# A two-helix minibinder against a Kordiimonadales hemin receptor

The binder covers a largely helical surface of the Kordiimonadales hemin receptor, where aliphatic and aromatic side chains are bordered by charged ones. It has 65 residues, and both its helices reach the target. None of these designs was made or assayed; all structures and outcomes were computed.

Target sequence: MTPDDVAKLQYSFGQMVPKKDEIAKVFYERLFEVAPAVRPLFKGSIEEQGQKLVMALRQIVLSLKQPNELTTFLKGLGERHVGYGAVAAHYDVVGGVLLWTFENVMGNDFTPELKELWGGAYGVISAAMQEAAASLEPAE

Starting binder: SEEIARLSREIAERHDRQAREMREIFEALGGSGPEAEFDLRLARLPQFLFDALSEYAKVMERRNQ

Predicted starting complex, target first:
């Protein structure tokens, strides 16, 4: 990822900050729309979940220039959680809902280029989690 | 680092407890079979991932003080 790509993502996140509560609300509304059966499985406050989403986005942006410590942390988590069985399809649903949310809330500020950049940044996170799970369950 | 390793363990333990509670709800709602298991894991993933990244962010902020 180039320094210019990082700067674009940082600027994009800056535009999202004033709309953070709407982004969080729309993310979970969309998730429940595409997967209605998950709604009763959320016990925590959606507002609290939304704050964690916003903090997560900020940390992804902050880590783009030097992702090694973050990806090491995520790999450690993935190794400890392999039993939950989250696979590529789960990560794809979450990523798709996230990008849809950005398109829906940000409108013209969320360009096709930003969709590719944010998708790539999420992809690094997703790959780190999935790579660790795969390393603990070698093929027979 | 030791701090990151401890954080990873604490997050994992918290989410193991939450996963057991969520499975109880899932079973009480009649959940079974691969389609319902997909939904259960889909419900877990954003809660786990965003919590973990949020907690990591707090550690990084303290280091940058």

Each step edited the binder, starting from the best design so far, and was compared with that design.

## The second helix and its neighbors

The first step changed Phe50 to Met in the second helix, where the ring had rested against target Phe27, Lys52, Leu53 and Ala56. This was predicted to be strongly deleterious. Methionine reached only Lys52 and Leu53 of these, suggesting that a flexible, narrow chain filled the site less well than a broad ring.

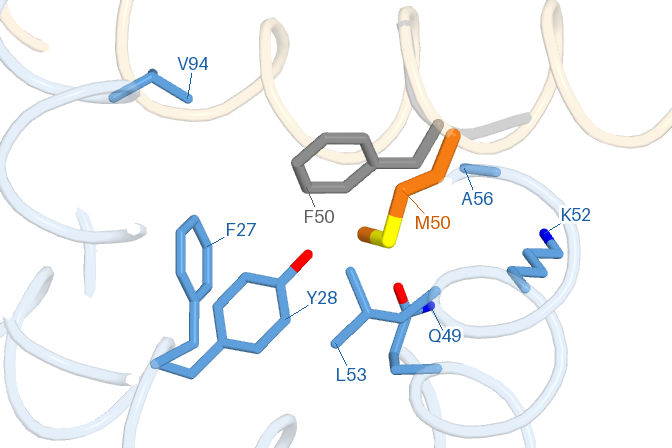
Phe50 to Met near target Phe27, Lys52, Leu53 and Ala56, with the old side chain gray, the new one orange and target residues blue. These views use one predicted model apiece and draw its polar contacts as dashes; the text counts only contacts that most of the models share.

Leu40, which only grazed target Leu41, was then changed to Phe. The variant outperformed in silico and became the best design so far. The ring made equally marginal contact, so the contacts did not explain the gain.

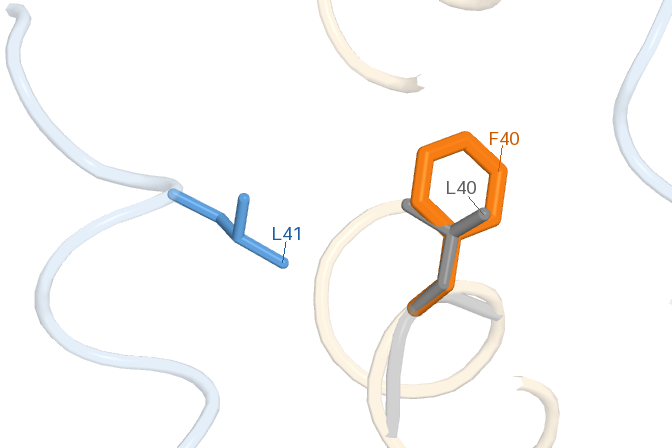
Leu40 to Phe beside target Leu41.

Next came Asp39 to Gln, at a position lying against target Ala37. The edit was predicted to be neutral and was not kept. Glutamine touched target Ala35 and hydrogen-bonded to the Ala37 backbone, but binder Phe38 lost its backbone hydrogen bond to target His90, perhaps an even trade.

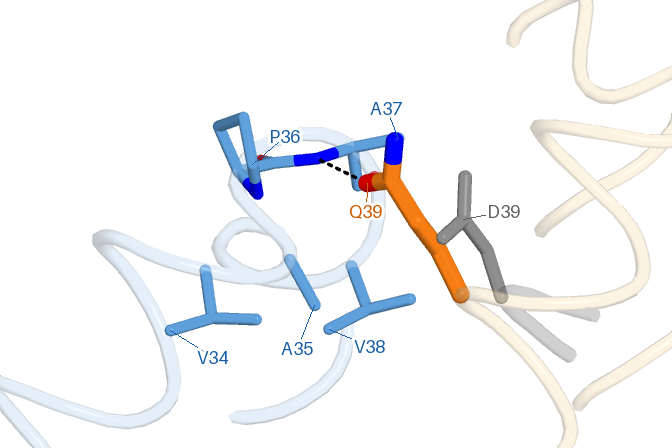
Asp39 to Gln beside target Ala35, Pro36 and Ala37.

One step combined Leu45 to Glu, Leu53 to Val, Tyr56 to Ser and Met60 to Phe. On the target, binder Leu45 had contacted Ala86, His90, Tyr91 and Val94, and binder Leu53 had met Ala56, Ile60 and Leu70. Tyr56 had covered target Gln59, Leu70 and Phe73, hydrogen-bonding to the Leu70 backbone, while Met60 skimmed target Gln59 and Glu69.

The variant was far less likely to bind, by the model, which could not place it reliably. Burying a charge and shrinking two packed side chains were plausible causes, though no edit was isolated.

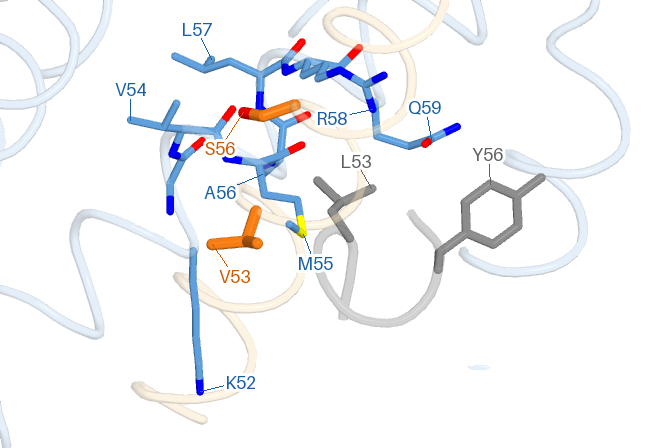
Leu53 to Val and Tyr56 to Ser, laid onto the earlier design's pose, near target Lys52 through Gln59.

In the first helix, Phe26 leaned on target Leu41 until it was changed to Asn. The result was a poorer predicted binder. Asparagine still met that leucine, but a small polar amide probably suited it less than an aromatic ring.

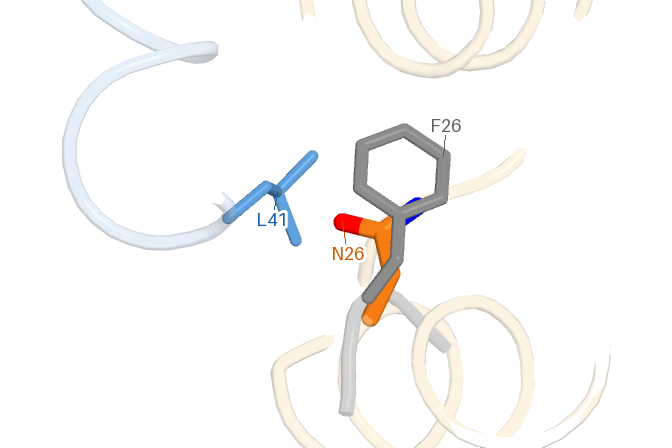
Phe26 to Asn beside target Leu41.

Ser8 to Arg, Asp16 to Glu, Leu53 to Pro and Ala57 to Leu were tried together. Ser8 had touched target Phe73 and hydrogen-bonded to the target's Leu77 backbone, and Asp16 had met target Val82. Binder Leu53 had sat against target Ala56, Ile60 and Leu70, and Ala57 against target Met55 and Gln59.

The combination was predicted to diminish binding greatly, and no dependable pose emerged. Proline inside a helix removes a backbone hydrogen bond and may have distorted it, but the other edits could also have contributed.

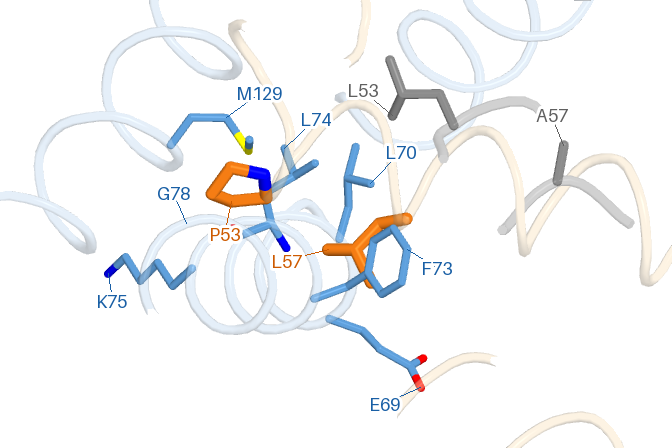
Leu53 to Pro and Ala57 to Leu, laid onto the earlier design's pose, with target Leu70, Phe73 and Leu74.

Another step took Leu42 to Phe, where the leucine had nestled among target Leu31, Val38, His90 and Val93. It underperformed badly in silico. The ring reached target Ala35 and Val94 but lost Val38, and binder Leu49 left target Ile125. The pocket seemed too tight to accept a ring without rearrangement.

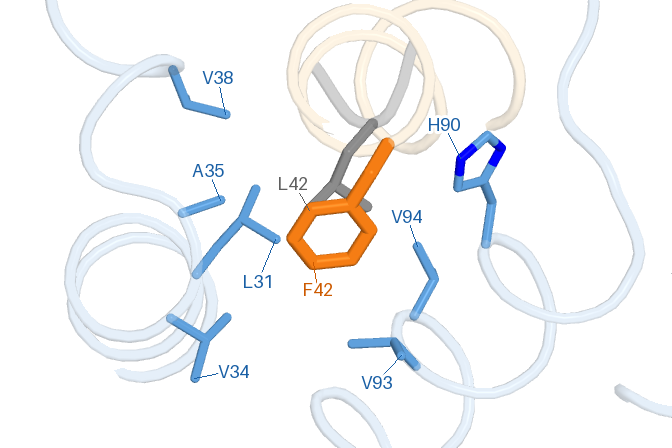
Leu42 to Phe among target Leu31, Val38, His90 and Val93.

## The rim of the interface

Glu61, which formed a salt bridge with target Arg58, was changed to Arg. The design was about as likely to bind, by the model, and was set aside. Although like charges now lay close together, water may have screened them, and the original bridge apparently contributed little.

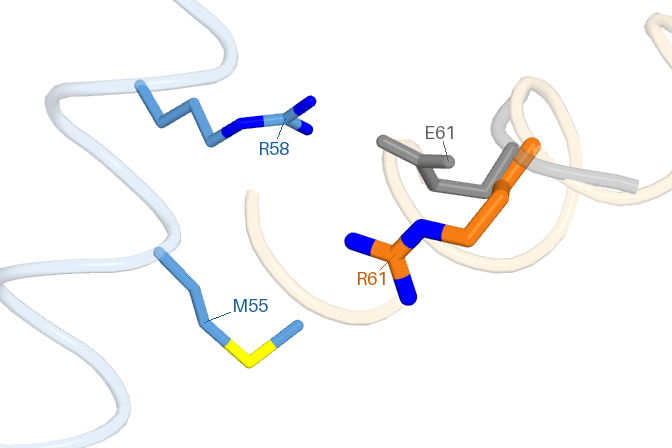
Glu61 to Arg near target Met55 and Arg58.

Leu29 to Val shortened a first-helix side chain that touched target Pro40. The predicted effect was neutral, and leucine stayed. Valine had no lasting target contact, while binder Met60 gained one with target Gln59; the proline contact appeared dispensable.

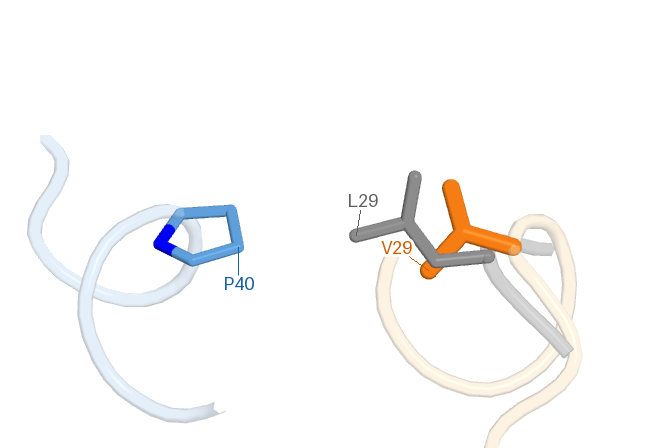
Leu29 to Val near target Pro40.

Arg44 had only brushed target Tyr84 when it was changed to Ile. This was predicted to be beneficial and was carried forward. Isoleucine also made scant contact, but binder His15 gained a hydrogen bond to target His81, and binder Arg23 and Arg41 to the target's Gly83 backbone. Some packing by binder Phe48 and Asp51 was lost. Removing a long, charged chain may have let its neighbors settle.

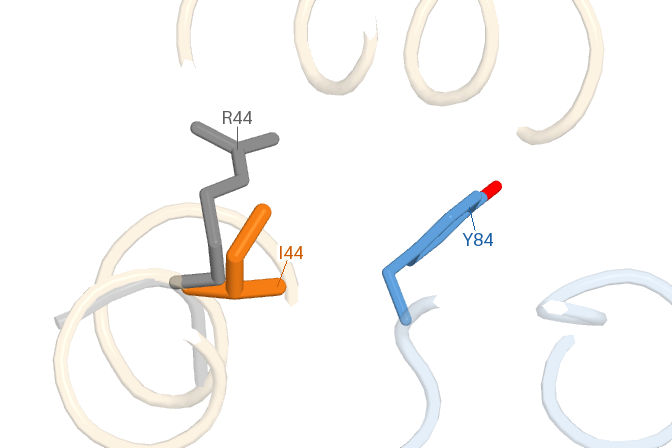
Arg44 to Ile beside target Tyr84.

## Where both helices meet the target

Ser8 to Ile, Phe26 to Leu, Tyr56 to Leu and Arg62 to Lys came in one step. On the target, Ser8 had engaged Phe73 and the Leu77 backbone, Phe26 had met Leu41, and Tyr56 had contacted Gln59, Leu70 and Phe73. Arg62 had no consistent partner.

The variant was a much poorer predicted binder. Ile8 touched target Phe73 and Gly76 without the hydrogen bond, Leu26 only grazed target Leu41, and Lys62 remained free. Leu56 lost both packing and hydrogen bonding with target Leu70. Any of these losses could have mattered.

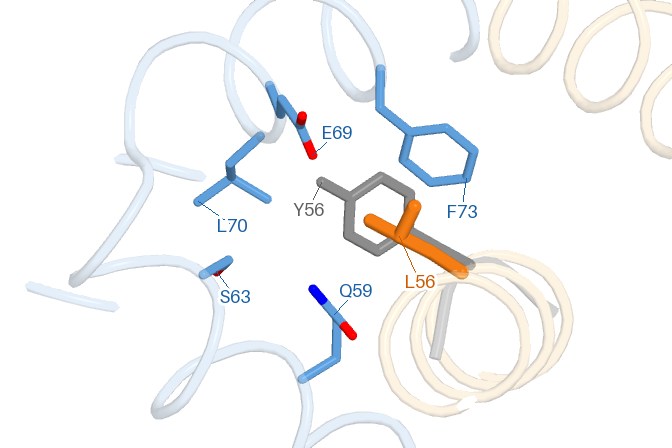
Tyr56 to Leu near target Gln59, Leu70 and Phe73.

The following step joined Ile11 to Leu, Asp39 to Gln, Pro46 to Val and Phe48 to Gly. Ile11 had touched target Phe73 and Leu77; Asp39, target Ala37; Pro46, target Phe42; and Phe48, target His81 and Tyr84. Together they were predicted to boost binding, and all four were kept.

Leu11 retained only target Phe73, and Gly48 scarcely reached target Leu77 and His81. Gln39 added target Ala35 and a hydrogen bond to the Ala37 backbone, while Val46 spread across target Tyr28, Leu31 and Phe42. Replacing proline may have improved both the helix and its packing. No single edit could be credited, although Gln39 alone had been neutral in an earlier design.

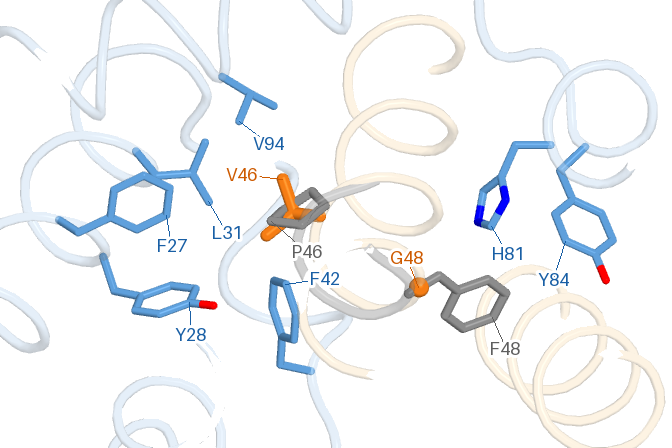
Pro46 to Val and Phe48 to Gly among target Tyr28, Leu31, Phe42, His81 and Tyr84.

## The flanks of the second helix

Lys58, lying against target Met55, was changed to Leu. Predicted binding was essentially unchanged, so lysine remained. Leucine made the same contact, which lysine's hydrocarbon stem probably already served adequately.

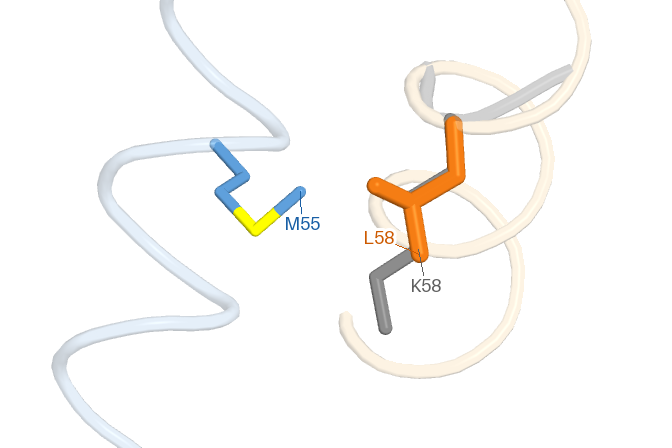
Lys58 to Leu beside target Met55.

Ile44, by now resting on target Tyr84, was trimmed to Val. The variant performed about equally in silico and was not adopted. Valine kept the contact, suggesting that either branched hydrophobic residue sufficed.

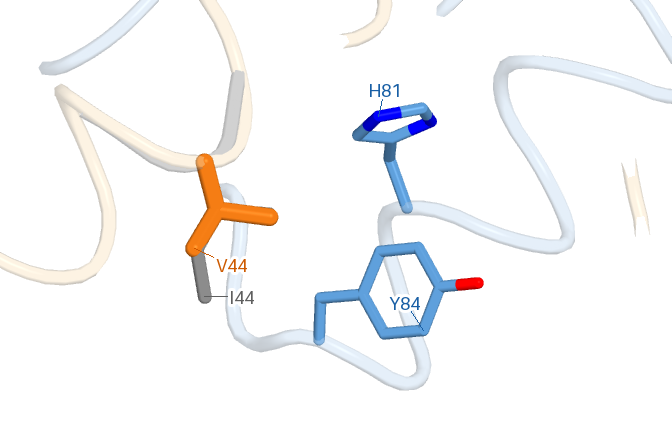
Ile44 to Val near target His81 and Tyr84.

Ile44 to Arg then restored the original residue at that same tyrosine contact. This was predicted to be deleterious. Arginine touched target Tyr84 and hydrogen-bonded to its backbone, but binder Asp16 lost its hydrogen bonds to that tyrosine, and binder His15 its bond to target Arg80. As before, arginine seemed less compatible with the surrounding polar contacts than a compact side chain.

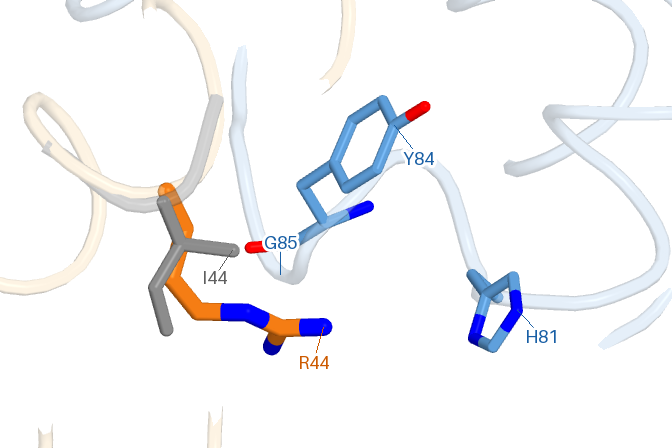
Ile44 to Arg near target His81, Tyr84 and Gly85.

Arg41 to Phe replaced a side chain that ran along target Gly85 and His90. It was predicted to be neutral and was dropped. The ring kept both contacts and added target Tyr84, while binder Met22 left target Phe42. The positive charge appeared unnecessary here.

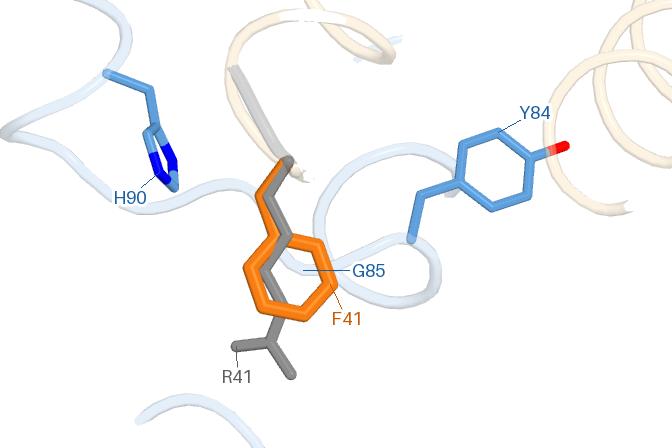
Arg41 to Phe beside target Tyr84, Gly85 and His90.

Leu49, in contact with target Met129, was changed to Gln. The design was neither more nor less likely to bind, by the model, and leucine was retained. Glutamine kept that contact and both touched and hydrogen-bonded to target Tyr122, which may have offset the cost of a polar group there.

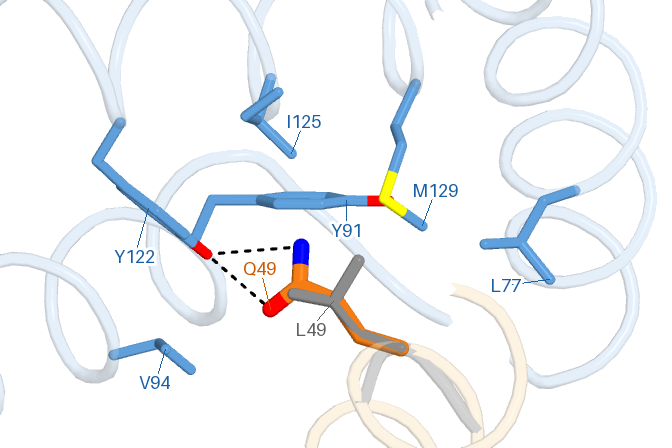
Leu49 to Gln near target Tyr122, Ile125 and Met129.

## What this target wants from a binder

The best design overall carried Ile11 to Leu, Asp39 to Gln, Leu40 to Phe, Arg44 to Ile, Pro46 to Val and Phe48 to Gly. It was a far better predicted binder than the start, with a confidently modelled interface.

Final binder: SEEIARLSRELAERHDRQAREMREIFEALGGSGPEAEFQFRLAILVQGLFDALSEYAKVMERRNQ

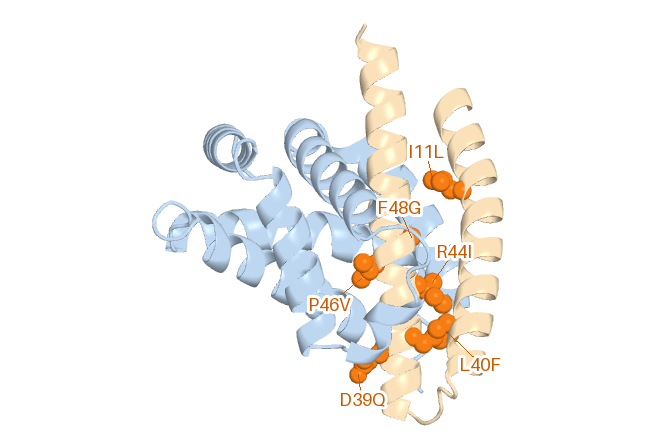
The whole final complex, with the target pale blue, the binder pale orange and side chains that differ from the start as orange spheres.

The predictions favored a hydrophobic face on the second helix with side chains sized to each site. Binder Phe50 suited the surface around target Phe27 and Leu53, and binder Leu42 the pocket between target Leu31, Val38 and Val93. Binder position 44 did best with Ile or Val beside target Tyr84. Phenylalanine was preferred at binder positions 26 and 40, near target Leu41.

Binder Leu45, Leu53 and Tyr56 also packed extensively, but were only edited in groups, so the case for keeping them was less direct. The same caution applied to Val46 and Gly48. Binder positions 29, 39, 41, 49, 58 and 61 tolerated the substitutions tried.

The predictions argued against methionine at binder position 50, a bulky ring at 42, asparagine at 26 and arginine at 44. More tentatively, they discouraged burying a charge or introducing proline along the second helix's contact face.